The target was a LAGLIDADG domain-containing homing endonuclease protein.

Target sequence: MIVADGSTIEWLAMPGTKPEGAEPTTLAYLAGMIDGDGYITITRSCRAGRLYHSPQVGIAGTRPEPHRLAASIWGGAINRYVPKDPSHRPQFQWCRTGAGAATVIQAIFPYLLLKIDQAMLALELWEHLEFGRCEDPFPWFSPDYDPVAYREVLRAEAIELNQSRNRVGKKAAGRLLDGRTWDQMPEVRHVG

Starting binder sequence: MERRIQRVTLKFKVGDEEVEVEVEIDLSNESEEENEKEQEKIREKYGDAGFEAFQSAYSMLLYL

Structure prediction before any mutation:
């Protein structure tokens, strides 16, 4: 089945300000946005027959305000998806890739509740890339070590986690898990 | 095998110029190499801005 509909995606790069200047409450809010309507993954590209891997983090949604807030801290790109059918709402995405993604993930990591495993995989990839030249194998590994295969395993695990969570979340939208209402919840507390 | 192809117009800037290019993005699992080749063609023609625009669009469509 082809789902192509002639929609437009506008990509806008935005400069950031200061990642280390964000308040903990802002970081916790954005971690909640990433947990709920975002993603953490590992991207792949191919150049001259070589595979390259990079961490990626983003937020999706129909409201621009969380995307602008994230971009004001870390820069990056905001995509605006404009459906061909004008009766459908536009959607927004903010994301970072590479070193910028690692910076975001490290900053919000203490506040994540749901995508902790994806974040750990993305940061493990980034640490591997910082220690090893991702284009060249480390000589301290055995001759049978294949660092590209290792990165492919990390990526496959991140994709598996995202596919399962996305599918369940969409089917459960609008339903409380145990039937309780918000008036039964305790006062808001800081995660940490 | 069901294919999940989305045809979209990418809008981005290269320098001061606004570029519009129509692309097909295949969201199926077995299409990774074809998407990677298409992304590289975009990069060759439009530079890093095109590469990043394509990659961001792919992620957006995948995680909508």
């Amino acid at each position: 089945m082809i789902v192509a509909d002639g929609s437009t995606i506008e990509w806008l790069a935005m400069p950031g300000t200061k990642p280390e200047g964000a308040e903990p409450t802002t970081l916790a809010y954005l971690a909640g946005m990433i947990d709920g309507d975002g993603y953490i993954t590992i991207t792949r590209s191919c150049r001259a027959g070589r595979l390259y891997h990079s961490p990626q983090v983003g937020i999706a949604g129909t409201r621009p305000e969380p995307h602008r807030l994230a971009a004001s801290i870390w820069g990056g790109a905001i995509n605006r998806y404009v459906p061909k059918d004008p009766s459908h709402r536009p959607q927004f995405q903010w994301c970072r890739t590479g070193a910028g993604a690692a910076t975001v993930i490290q900053a919000i990591f203490p506040y994540l509740l749901l995508k902790i495993d994806q974040a750990m995989l993305a940061l493990e990839l980034w640490e591997h890339l910082e220690f090893g030249r991702c284009e060249d194998p480390f000589p301290w590994f055995s001759p049978d070590y294949d660092p590209v295969a290792y990165r492919e395993v990390l990526r496959a695990e991140a994709i598996e986690l995202n596919q399962s969570r996305n599918r369940v979340g969409k089917k459960a939208a609008g339903r409380l898990l145990d039937g309780r209402t918000w008036d039964q919840m305790p006062e808001v507390r800081h995660v940490g | 095998m069901e294919r999940r192809i989305q045809r979209v117009t990418l809008k981005f800037k290269v320098g001061d110029e606004e570029v519009e290019v129509e692309v097909e993005i295949d969201l199926s699992n077995e299409s990774e190499e074809e998407n990677e080749k298409e992304q590289e063609k975009i990069r060759e023609k439009y530079g890093d801005a095109g590469f990043e625009a394509f990659q961001s669009a792919y992620s957006m469509l995948l995680y909508l």

Structures and binding changes alike were predicted by computer, not measured in the lab.

With E40D, predicted binding weakened. In the binder's first helix, E40 had only grazed target C46 and R47. Aspartate kept the charge on a shorter side chain, but the variant could not be placed reliably on the target, so no new contacts explained the loss. The starting sequence remained the working design.

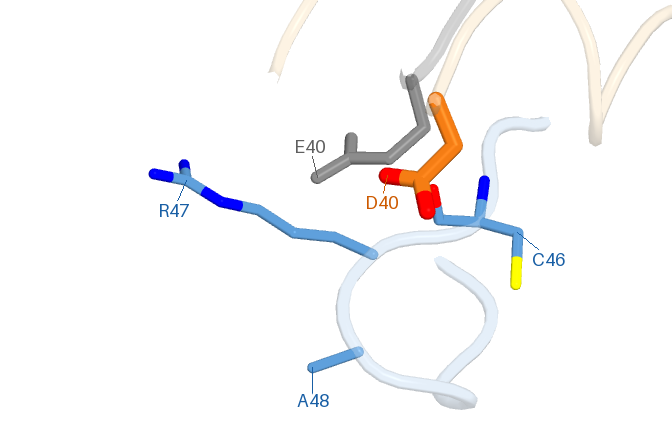
E40D, with the old side chain in gray, the new one in orange, and target C46, R47 and A48 in blue. Only one of the repeated predictions is pictured each time, with dashes for its possible hydrogen bonds; the discussion ignores those that don't recur across predictions.

Against the target, the S59M form was predicted to perform worse than the working design. S59, in the binder's second helix, had rested against target Y39 and hydrogen-bonded to target Q56. No dependable complex emerged with methionine, which lacks the hydroxyl and may have needed too much room.

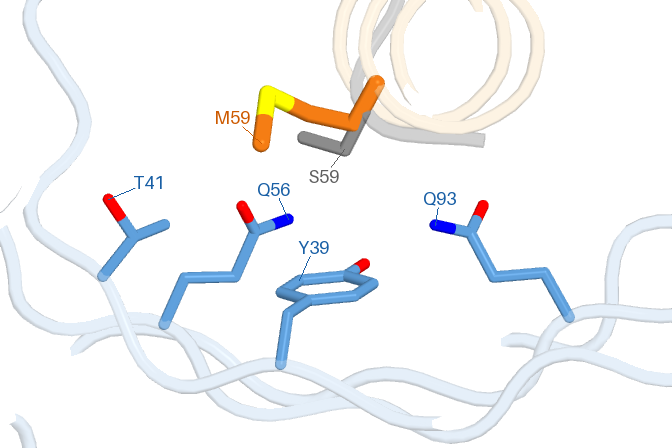
S59M with target Y39, T41, Q56 and Q93.

With V8F, the binder was expected to bind more tightly, and this variant became the working design. Like valine, the phenylalanine in the binder's first strand lay against target S7 and I9, where its larger ring probably buried more surface. Binder L10 and E24 gained contacts with target I9 and I2, respectively, although some others disappeared, including the hydrogen bond from binder Y63 to target N162.

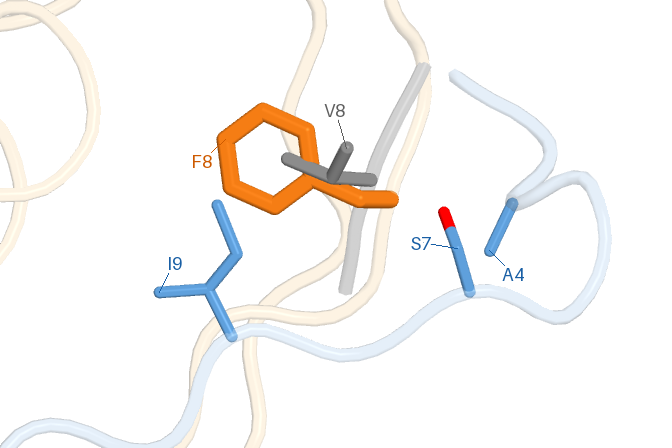
V8F beside target A4, S7 and I9.

The Y58K variant showed essentially unchanged predicted binding and was not kept. Y58, in the binder's second helix, had made no lasting contact with the target, and lysine only brushed target R44. Such a peripheral location may explain why a very different side chain was tolerated.

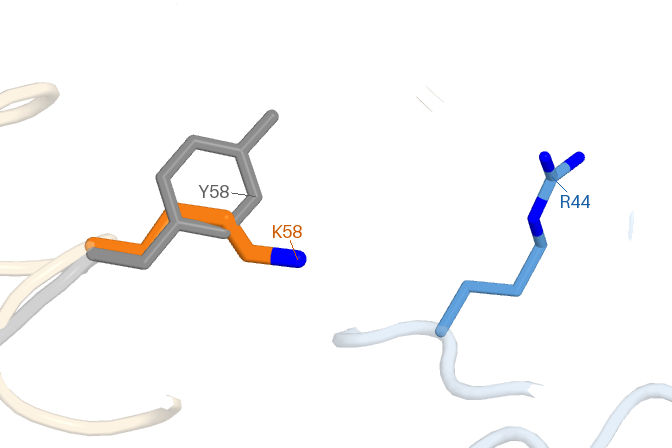
Y58K near target R44.

Where E40D, R43Y and L64Q were made together, computed affinity climbed, and all three were carried forward. Binder D40 now sat against target C46 and R47 and hydrogen-bonded to the backbone of target A48 and G49. In the same helix, Y43 kept the contact with target R47 while removing a positive charge that had probably repelled it. At the binder's tail, Q64 touched target Q91 more lightly than leucine had. No single substitution could be credited, but the earlier setback with E40D alone suggested that its effect depended on the surrounding sequence.

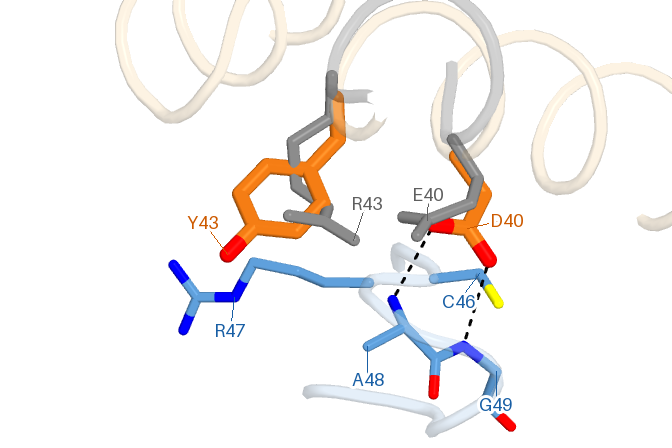
E40D and R43Y with target C46, R47, A48 and G49.

With L61N, modelled binding weakened sharply. L61, in the binder's second helix, had leaned on target I9, and the variant had no trustworthy binding arrangement. A polar amide was probably a poor replacement for leucine beside that hydrophobic side chain.

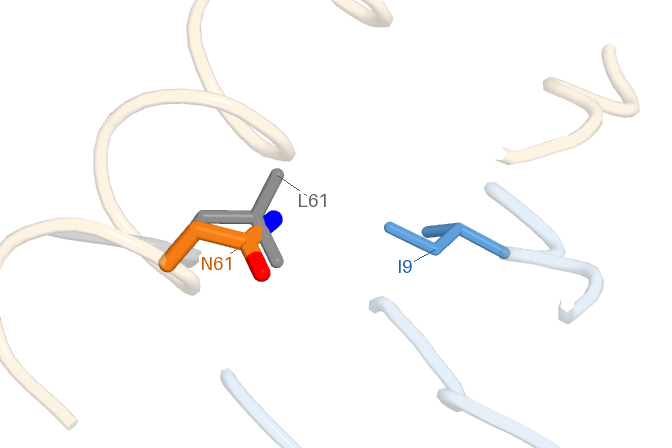
L61N next to target I9.

The form carrying L10E, E33Q and A53G performed far worse than the working design in the predictions. Binder L10 had contacted target I9, binder A53 had met target W11, and binder E33 had skimmed target R44. The new complex was too uncertain to interpret. A charge at a hydrophobic strand position or a flexible glycine in the second helix could each have been harmful, but their effects were not separated.

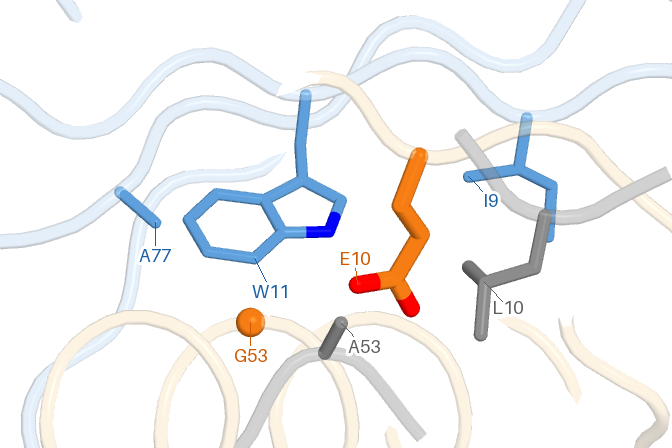
A53G and L10E with target I9, W11 and A77.

With D40K, the binder was predicted to bind much less tightly. Lysine held no steady contact, giving up aspartate's packing against target C46 and R47 and its hydrogen bonds to the backbone of target A48 and G49. A lysine side chain cannot accept such bonds, and its positive charge was probably unwelcome beside target R47.

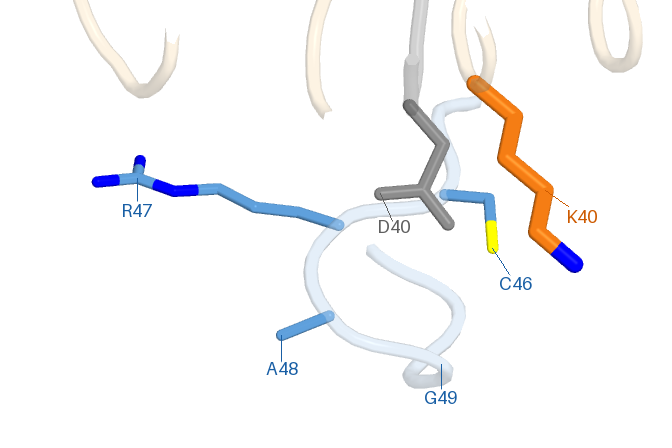
D40K alongside target C46, R47, A48 and G49.

The F8L variant showed poorer computed binding. Leucine kept the first-strand contact with target I9 but no longer reached target S7. Since valine had touched both and also fared worse than phenylalanine, the ring's size or shape seemed to matter beyond simply reaching those residues.

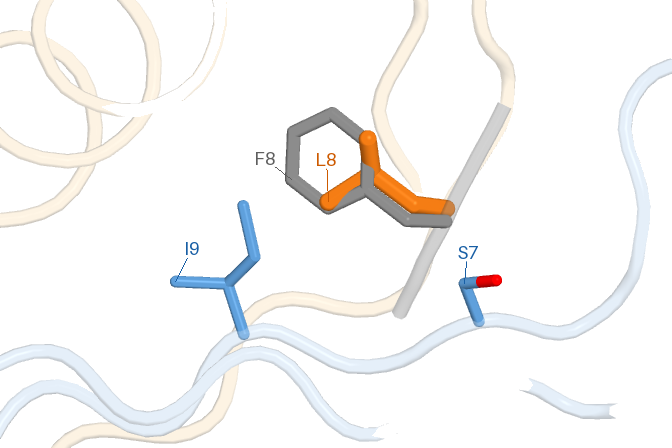
F8L with target S7 and I9.

Where S59Q was made, predicted affinity fell steeply. Glutamine pressed against target Y39, T43 and Q56 but lacked serine's hydrogen bond to Q56, and the backbone of neighboring binder M60 lost its bond to target Q93. Together with S59M, this suggested that the site suited a small hydroxyl better than a longer side chain, whether polar or hydrophobic.

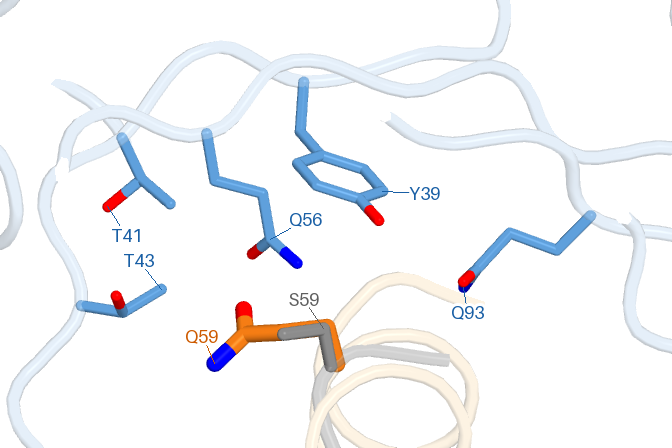
S59Q among target Y39, T41, T43, Q56 and Q93.

With Q39S, E52Q and Y63H, modelled binding weakened greatly. Binder S39 gained a hydrogen bond to the backbone of target C46, and binder Q52 stayed against target W11. Near the end of the second helix, however, H63 retained packing with target Y39 and T41 while losing the hydrogen bond to T41 and the contact with target N162. The salt bridge from binder K11 to target E10 also vanished. These losses may have contributed, though no one substitution could be blamed.

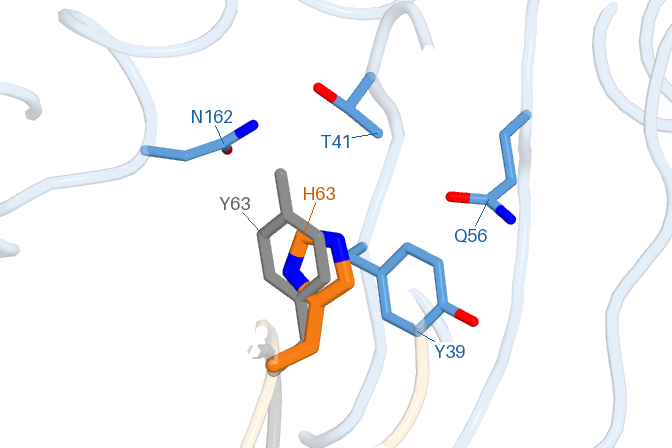
Y63H with target Y39, T41, Q56 and N162.

Against the target, the form with D40N, L61F and Y63F was computed to do worse than the working design. Binder N40 kept only the hydrogen bond to the backbone of target A48. Binder F63 preserved tyrosine's packing but had no hydroxyl to bond with target T41. Binder F61 reached target Y81 as well as I9, yet this added contact apparently did not make up for the combined losses.

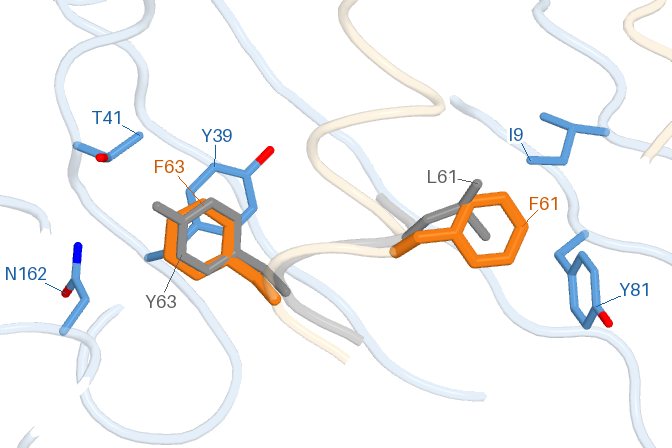
Y63F and L61F with target I9, Y39, T41, Y81 and N162.

With D40Q, the binder was expected to bind less tightly. Like asparagine, glutamine bonded to the backbone of target A48 but lost the bond to target G49 and the packing against target C46 and R47. Aspartate's short reach and negative charge together seemed a better match for this target loop.

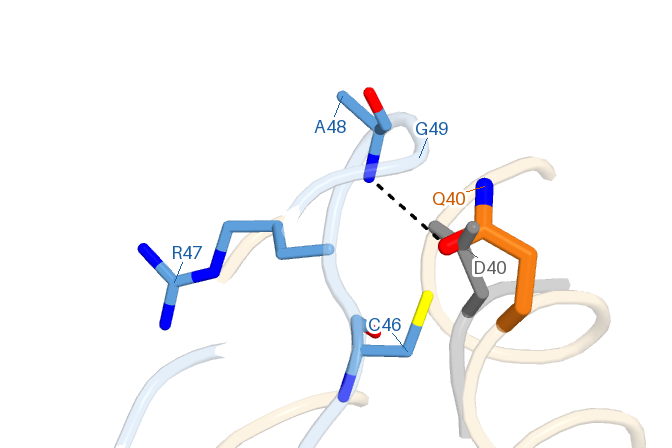
D40Q beside target C46, R47, A48 and G49.

The variant combining K11Q, F51V and S56T showed poorer predicted binding. In the binder's first strand, Q11 kept its backbone pairing with target W11 and met target M1, but lost the pairing with target I9 and the salt bridge to target E10. In the second helix, V51 touched target R47 but no longer S45, while T56 traded hydrogen bonds with target W11, N79 and Q93 for contact with target C95. Every site gave something up, leaving the cause unresolved.

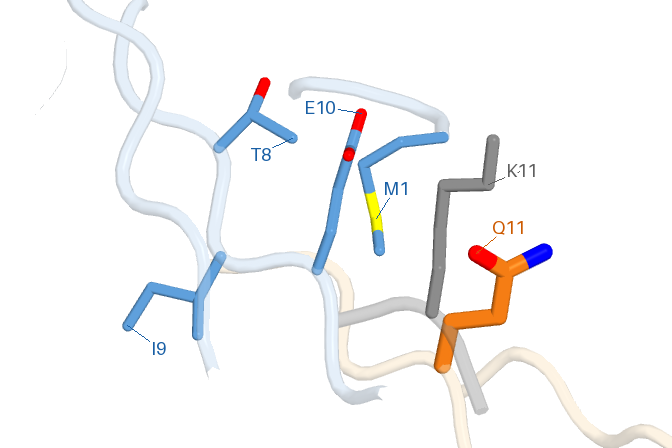
K11Q with target M1, T8, I9 and E10.

Where Q64E was made, computed affinity was roughly preserved, and the working design kept Q64. The binder's terminal residue went from grazing target Q91 to hydrogen-bonding with the backbone of target M1. Other contacts came and went, and the new bond brought no clear net benefit.

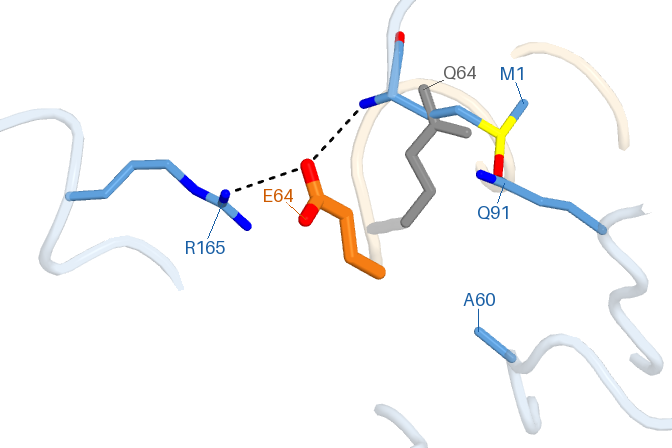
Q64E near target M1, A60, Q91 and R165.

With L10P, A49K and E52P, predicted binding weakened drastically. Binder L10 had lain against target I9, while binder E52 and, faintly, A49 had touched target W11. No reliable placement was found for the variant. Proline lacks the backbone hydrogen that strands and helices use for bonding, so either proline might have disturbed the fold, though a role for the lysine could not be excluded.

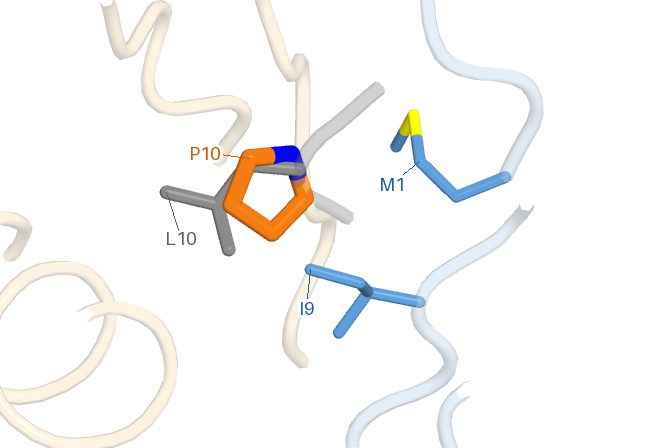
L10P with target M1 and I9.

The form carrying E22P, N29P and F51H was predicted to outperform the working design and took its place. In the binder's second helix, H51 kept phenylalanine's contact with target R47 and added hydrogen bonds to target S45 and the backbone of target C46. A ring with polar atoms plausibly suited that polar patch. Binder positions 22, in the second strand, and 29, in a loop, had scarcely touched the target and made no steady contact as prolines. They may have stiffened the binder, so the gain could not be assigned to histidine alone.

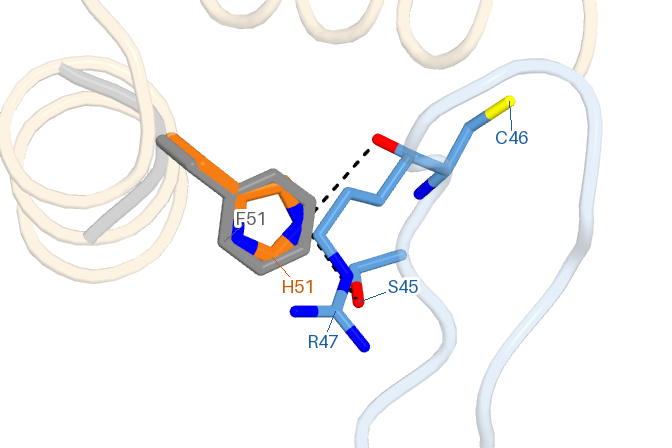
F51H beside target S45, C46 and R47.

With R7L, F8W and L27I, the modelled binder appeared to bind far less tightly, and it shifted on the target. Binder F8 had rested on target V3 and I9, whereas W8 lay against target N79, Y81 and Q93. Binder L7 also moved toward target Y81, binder I27 made no lasting contact, and binder T9 lost its backbone pairing with target S7. Tryptophan may have been too bulky for the original site, although it was not tested alone.

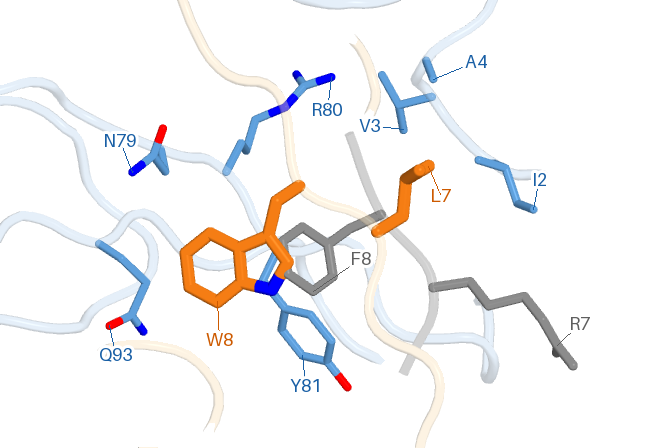
F8W and R7L, with the old binder laid onto the new pose, among target I2, V3, A4, N79, R80, Y81 and Q93.

The best design overall carried V8F, E22P, N29P, E40D, R43Y, F51H and L64Q. It was predicted to bind far better than the starting binder, with a confidently modelled interface.

Final binder sequence: MERRIQRFTLKFKVGDEEVEVPVEIDLSPESEEENEKEQDKIYEKYGDAGHEAFQSAYSMLLYQ

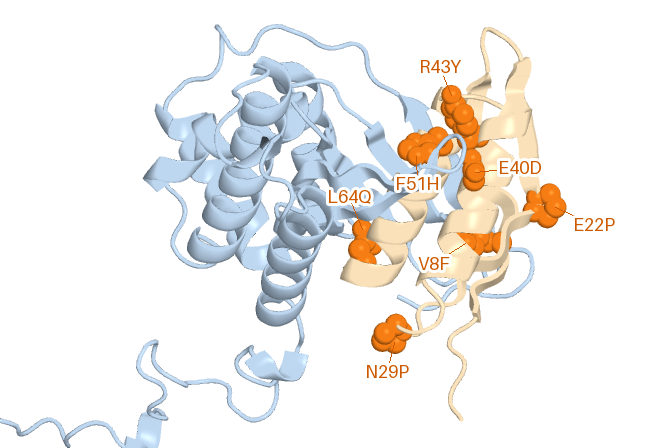
The whole final complex, with the target in pale blue, the binder in pale orange, and side chains that differ from the start as orange spheres.

The predictions favored a binder whose first strand paired, through the backbone of T9 and K11, with target S7, I9 and W11. Phenylalanine did better than valine or leucine at binder position 8, beside target I9. Around the target stretch from R44 to G49, the favored design had acidic E32 and E36 for salt bridges, a short, acidic D40 for hydrogen bonds to the loop backbone, and the polar rings of Y43 and H51 against target R47, although those rings were only tested alongside other substitutions.

Further along the binder's second helix, the predictions favored a small hydroxyl at position 59 and a hydrophobic residue at 61, with M60 packed among target N79, Q91, F92 and Q93. Combined variants also suggested keeping S56 and Y63 for their hydrogen bonds. The clearest things to avoid were long side chains at binder position 59, a polar amide at 61, and lysine or glutamine at 40. With less certainty, the predictions also argued against tryptophan at position 8, charge or proline at 10, and glycine or proline where the second helix met target W11.